A nanobody against the flagellar assembly factor FliW

The site on FliW from an Armatimonadota bacterium poses a mixed chemical problem. Aromatic and aliphatic side chains form a greasy surface, while nearby loops carry charged and polar groups. A binder has to cover the first without stripping water from the second and leaving them unpaired. All structures and binding outcomes here are predicted, and none is measured.

The target sequence is: MRVETTRFGPLEIEEATVLYLDRGLLGFGQYHRYVLLQSDENSPFRWLQCLDEPSLAFVVADPLQWFPDYTVHLSDADAAELELTGPDDAGICVVVTLPSRLEEMTANLLGPIIINVRTRRAAQVVLDDPRYHTRHPLVSGAPQRVPSAA

The starting nanobody is: QVQLVESGGGLAKPGGSLRLSCVATGTDRIIFTAGWYRQAPGKDRELVAEIPLFAKGKYADSVKGRFTISRDDAKNAVYLQMSDLKSEDTAVYYCNILLVRSTGGRVEEYEYWGQGTRVTVSS

This is the structural model for those sequences.
């Protein structure tokens, strides 16, 4: 199928690779169809590209590459919605924020995107774990807070 | 305004070495991917080497083991160390960078090309 993107122009993708998010992403609930794009196999980053809005995409990463102790405990309701039968059925990625400075890069560990690898159904779930929030730094030792200066 | 300043090209003998440099000025954005491309007379531009953020360099088969790409993000600089040069490496070499900002679910990408630096390998 053909997908329009502002970043890569028109692309041909296989329909079997399409991710379906019934509830969409938080703040973007009207958009349900996405594809994971990777321009370089060595990069730890991928783009989660919306199929229905060419300018909408998110940078995502595997959280375990940066946070080896990261643990996701899904509610029974979330697991049933995604039709998950065990941990081997699930893929995980998190949205990464790339601001102006490298040391200010963060990952949203509170709201991972969980993917059923068999069905390609996916959801952004909000974890109930006080260890996690939306702005975990990717670069060790980087300041978490920047004073009110832009 | 973003500008790429390339240097380090010139004349080399076969088996020799050159080091190309590319420094991005006028930006404080993250260089997400940087690379070197080359174009010989009468040929299409081809990828030589590419280095994504937090990843190892990737190389065209024709230069593997002879060329090394590296980056210094504190200086917004990208380098290509060329060793064991051959006549078929003669080309104009172009620095390419992709600047990325991603906030609030939107990705902004800006691609820039250098003016090119000539490399000539001849006896």
């Amino acid at each position: 199928m053909r997908v329009e993107t502002t970043r890569f122009g028109p692309l041909e993708i296989e329909e079997a690779t399409v991710l379906y998010l019934d509830r969409g992403l938080l703040g973007f609930g009207q958009y349900h169809r996405y594809v994971l794009l990777q321009s370089d196999e060595n990069s730890p980053f991928r783009w989660l590209q919306c199929l229905d809005e060419p300018s909408l995409a998110f940078v995502v990463a595997d959280p375990l590459q940066w946070f080896p102790d990261y643990t996701v405990h899904l509610s029974d309701a979330d697991a049933a919605e995604l039709e998950l039968t065990g941990p081997d059925d699930a893929g995980i990625c998190v949205v990464v924020t790339l601001p102006s400075r490298l040391e200010e890069m963060t990952a949203n560990l509170l709201g991972p995107i969980i993917i059923n690898v068999r069905t390609r159904r996916a959801a952004q779930v909000v974890l109930d774990d006080p260890r996690y929030h939306t702005r975990h730094p990717l670069v060790s030792g980087a300041p978490q807070r920047v004073p009110s200066a832009a | 305004q973003v500008q790429l300043v390339e240097s380090g090209g010139g004349l080399a003998k076969p088996g020799g070495s050159l080091r190309l440099s590319c420094v991005a000025t006028g930006t404080d954005r993250i260089i997400f991917t940087a690379g070197w491309y080359r174009q010989a007379p009468g040929k299409d531009r081809e990828l030589v080497a590419e280095i994504p953020l937090f990843a190892k360099g990737k190389y065209a088969d024709s230069v593997k083991g002879r060329f090394t790409i590296s980056r210094d993000d504190a200086k917004n600089a990208v380098y290509l160390q060329m060793s064991d040069l051959k006549s078929e490496d003669t080309a104009v070499y172009y620095c390419n960078i992709l600047l990325v900002r991603s906030t609030g679910g939107r990705v902004e990408e800006y691609e820039y090309w250098g003016q090119g630096t000539r490399v000539t390998v001849s006896s």

Residues are numbered sequentially along each chain, without an antibody numbering scheme. Each design is made from the current lead, initially the starting nanobody, and its mutations are kept only if it ranks higher.

The first design carries D28T in CDR1, the first of the nanobody's binding loops, where Asp28 only grazes target Ser100 and Arg101. It comes out about level in the prediction and is not kept. Thr28 still brushes Ser100, suggesting that this side chain matters little.

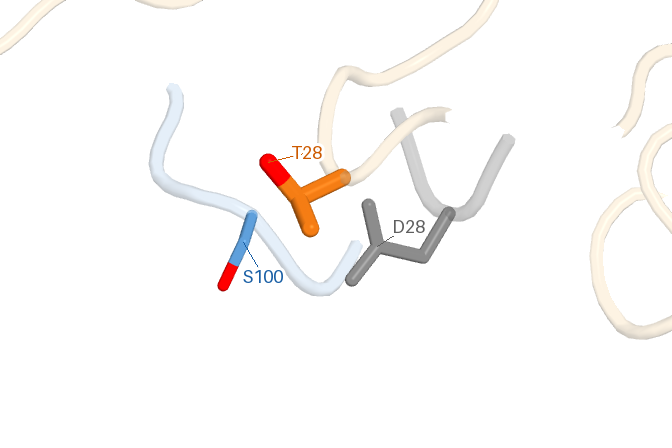
D28T is shown beside target Ser100, with the old side chain gray, the new one orange and the target blue. Here and below, any dashes link polar atoms that lie close in one sampled model; the discussion ignores those that don't recur across predictions.

F54Y + S102E changes two loops. In CDR2, Phe54 rests against target Pro44, Phe45, Trp66, Leu102 and Met105. In CDR3, Ser102 touches target Leu98, and their backbones share a hydrogen bond. The design underperforms in silico. No reliable bound arrangement emerges. Both mutations add polarity near greasy surface, so either could be responsible.

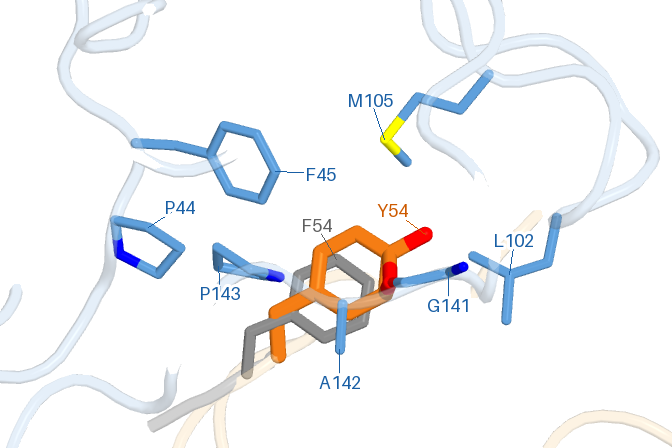
F54Y is shown with target residues including Pro44, Phe45, Leu102 and Met105.

R29K exchanges one positive side chain for another in CDR1, where Arg29 just reaches target Ser100. It comes out ahead in the prediction and becomes the current lead. Lys29 remains marginal, while binder Phe54 gains contact with target Val139. The local contacts do not explain the gain.

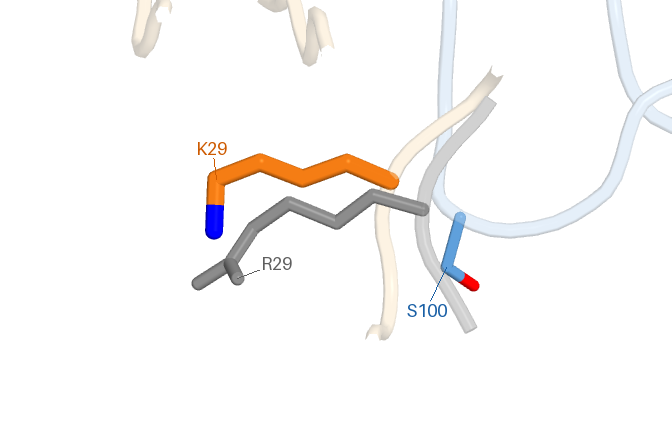
R29K is shown beside target Ser100.

P52Y replaces a CDR2 proline that lies against target Asp40. This design falls behind the current lead in the prediction. Tyr52 touches both Asp40 and Ser43, so contact alone is not enough. Proline restricts the backbone, and it may be holding this loop in a useful shape.

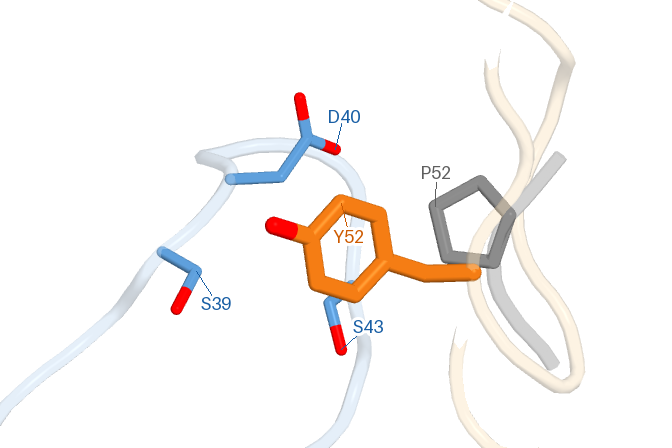
P52Y is shown with target Ser39, Asp40 and Ser43.

In D28F + S102Q, the binder gives up Asp28, which skims target Pro99 and Ser100, and Ser102, the partner of target Leu98. The pair underperforms by a wide margin in silico. Phe28 only brushes Ser100. Gln102 keeps the Leu98 contacts, meets target Phe58 and hydrogen-bonds to the backbone of target Val59, while binder Phe54 loses Val139. An exposed ring or a crowded glutamine could be costly, but the two effects cannot be separated.

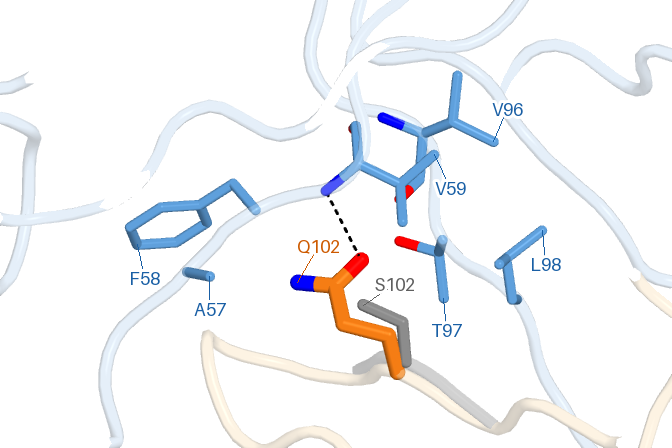
S102Q is shown with target residues including Phe58, Val59 and Leu98.

I30Y + F54A enlarges one hydrophobic residue and shrinks another. Ile30 in CDR1 sits against target Leu98, Pro99, Arg101, Leu102 and Met105, and binder Phe54 covers the patch around target Phe45 and Trp66. The prediction puts this design far behind. It yields no dependable complex. Tyrosine may not fit, alanine may leave a cavity, or both.

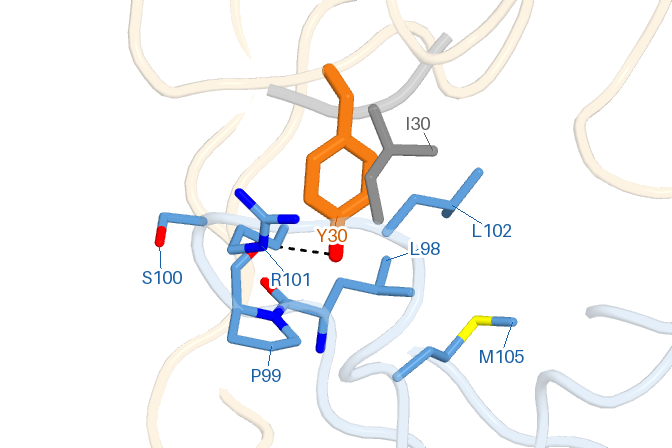
I30Y is shown with target Leu98 through Leu102, and Met105.

G104M adds a side chain in CDR3, where Gly104 lightly touches target Phe28 and Phe58. The result is roughly a tie in silico, so glycine stays. Met104 only grazes Phe28 and probably buries too little surface to matter.

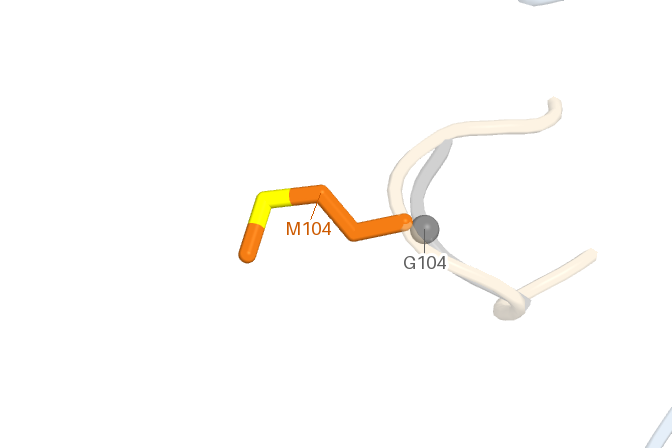
G104M is shown with no target residue close enough to be drawn.

G105S alters the neighboring glycine, which skirts target Phe28 and the stretch from Ser55 to Phe58. The design comes out behind in the prediction. Ser105 settles against Phe28, but binder Ile30 loses target Pro99 and Met105, and binder Phe54 loses Val139. A side chain here may bend the loop or tilt the nanobody, loosening contacts elsewhere.

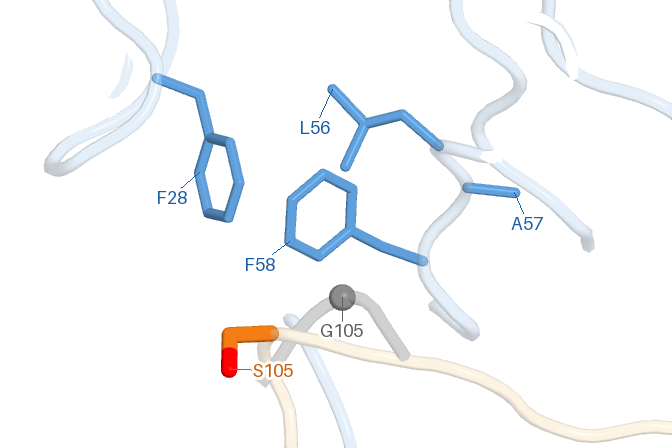
G105S is shown with target Phe28, Leu56, Ala57 and Phe58.

A55K lengthens a CDR2 residue that rests on target Asn42. In silico it underperforms severely, and the nanobody can no longer be placed with confidence. A long, charged side chain may not fit where a methyl group does.

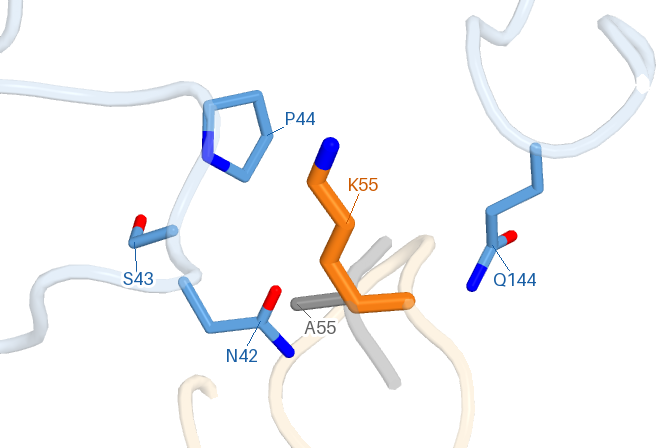
A55K is shown with target Asn42, Ser43, Pro44 and Gln144.

S102K + G104D puts charges into CDR3, replacing the serine against target Leu98 and the glycine near target Phe28 and Phe58. The pair comes out far behind in the prediction. There is no trustworthy structure to inspect, though the cost of removing water from either charge is a plausible cause.

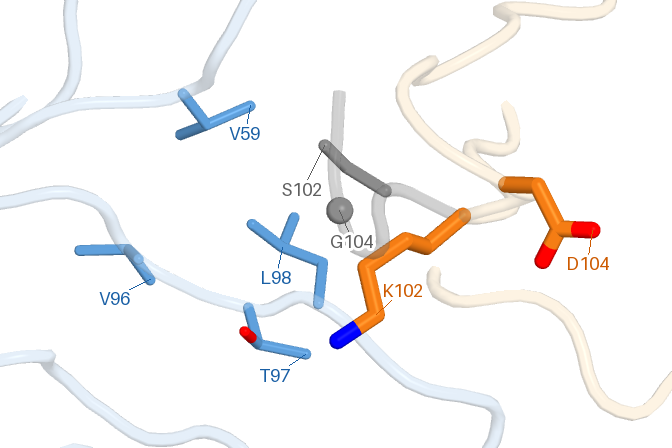
S102K + G104D is laid onto the earlier design's pose, beside target Val59, Val96, Thr97 and Leu98.

L98E + E109D also lies in CDR3. The binder's own Leu98 has no consistent target contact, and Glu109 forms a salt bridge with target Arg7. This design outperforms the current lead in silico and replaces it. Asp109 keeps the bridge, Glu98 finds no steady partner, and binder Phe54 loses Val139, so that contact appears dispensable. A shorter acid may pay less entropy to hold the bridge, or Glu98 may influence the loop indirectly.

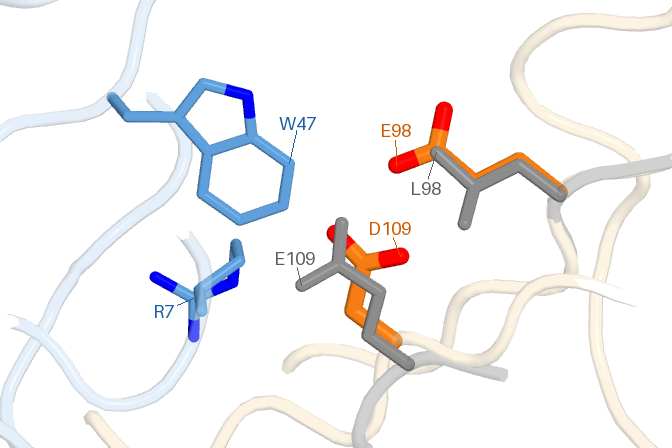
L98E + E109D is shown with target Arg7 and Trp47.

P52Y is now made in this new background, where Pro52 still lies against target Asp40. It underperforms in silico again. Tyr52 reaches target Ser39, Asp40 and Ser43, and the repeated result supports the idea that proline's shape matters more than added reach.

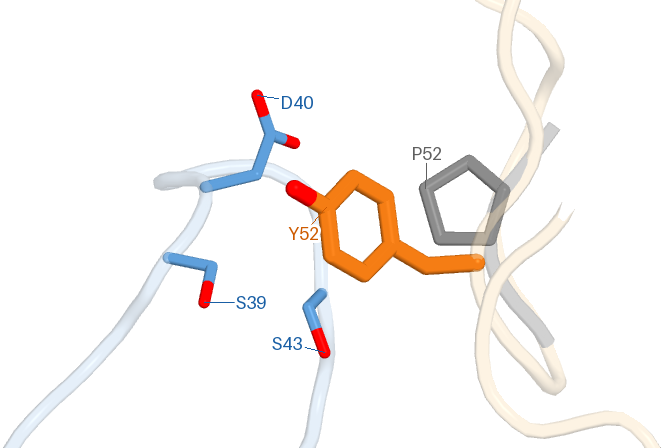
P52Y is shown beside target Ser39, Asp40 and Ser43.

E50N changes a CDR2 glutamate that sits close to target Asp40, another negative residue. The prediction places it ahead, making it the current lead. Asn50 hydrogen-bonds to Asp40, and binder Lys58 gains contact with target Asn42. Relief of charge repulsion is the likely benefit.

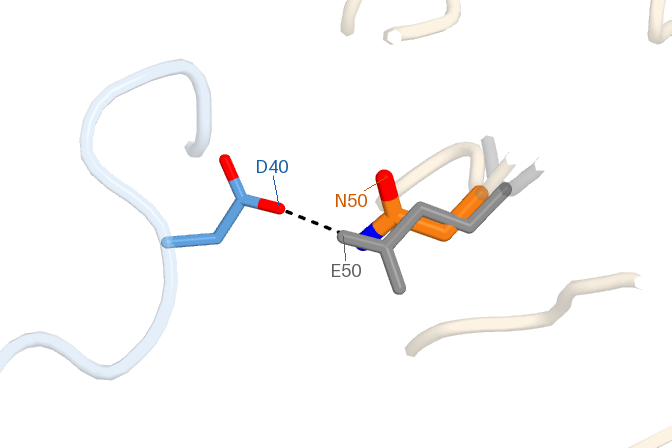
E50N is shown with target Asp40.

F32W + S102A enlarges the CDR1 ring that meets target Phe45, Trp47 and Leu98, and removes the hydroxyl from the serine beside target Leu98. The pair outperforms in silico and is carried forward. Trp32 keeps the ring's partners and adds target Val59. Ala102 packs less against Leu98 but retains the backbone hydrogen bond. Binder Asn50 loses its bond to Asp40, and binder Pro52 and Lys58 lose target Ser43 and Asn42, respectively. Fuller hydrophobic packing may outweigh these losses, although neither mutation is tested alone.

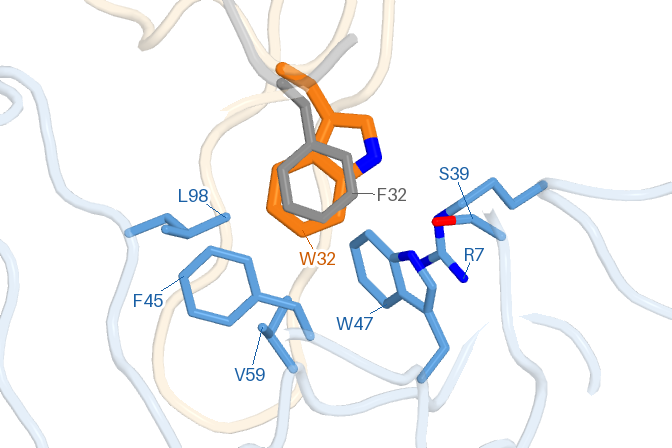
F32W is shown with target residues including Phe45, Trp47, Val59 and Leu98.

K29S + R101Y removes two positive residues from the binder: Lys29, which grazes target Ser100, and Arg101 of CDR3, which leans on target Pro99. The design comes out behind in the prediction. Ser29 and Tyr101 keep the same partners, so the contacts offer no explanation, though lost charge might contribute.

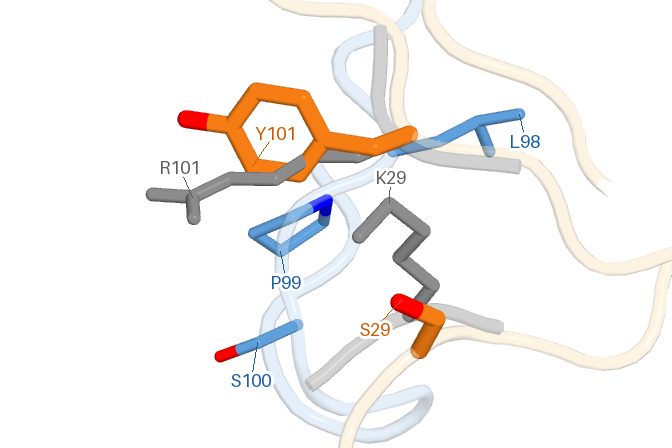
K29S + R101Y is shown with target Leu98, Pro99 and Ser100.

R101S changes only the binder arginine resting on target Pro99. It underperforms the current lead in silico. Ser101 scarcely reaches target Leu98 and Pro99. Binder Ala102 gains target Trp47, but binder Val100 loses Leu98 and binder Asp28 loses a backbone hydrogen bond to target Ser100. Arginine's length or charge may help seat both loops.

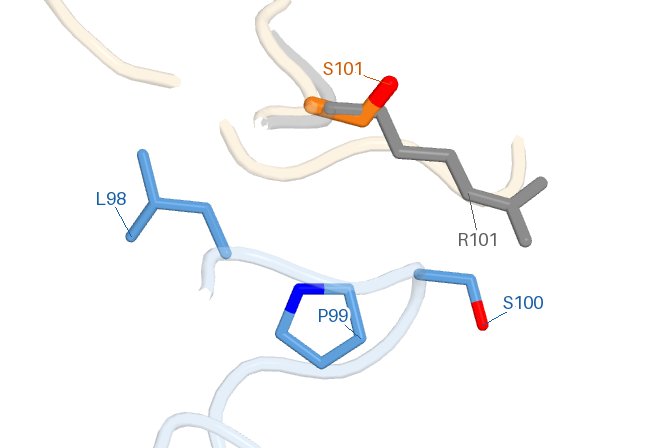
R101S is shown with target Leu98, Pro99 and Ser100.

The best design overall carries R29K + F32W + E50N + L98E + S102A + E109D. It comes out far ahead of the starting nanobody in the prediction, with a confidently modelled interface.

Its sequence is: QVQLVESGGGLAKPGGSLRLSCVATGTDKIIWTAGWYRQAPGKDRELVANIPLFAKGKYADSVKGRFTISRDDAKNAVYLQMSDLKSEDTAVYYCNIELVRATGGRVEDYEYWGQGTRVTVSS

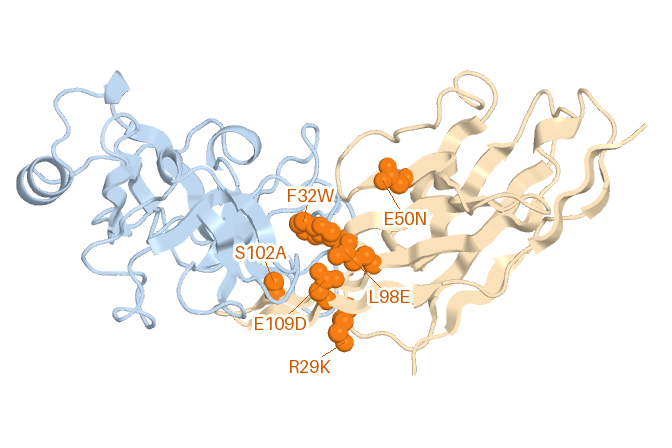
The final complex is shown with the target pale blue, the binder pale orange and the side chains that differ from the start as orange spheres.

For this target, the predictions favor a hydrophobic center in which binder Ile30, Trp32, Leu53 and Phe54 cover target Phe45, Trp47, Trp66, Leu98, Leu102 and Met105, supported by binder Val100 and Val107. They favor a small residue at binder position 102, whose backbone pairs with target Leu98, and arginine at position 101 against target Pro99. At the polar rim, they favor an acid at 109 facing target Arg7, and a neutral residue at 50 near target Asp40, which forms a salt bridge with binder Lys58.

The predictions disfavor tyrosine in place of binder Pro52, lysine in place of Ala55 and even serine in place of Gly105. Long polar or charged residues at 102 and replacements of Ile30 or Phe54 also look unfavorable, although that evidence comes only from paired mutations.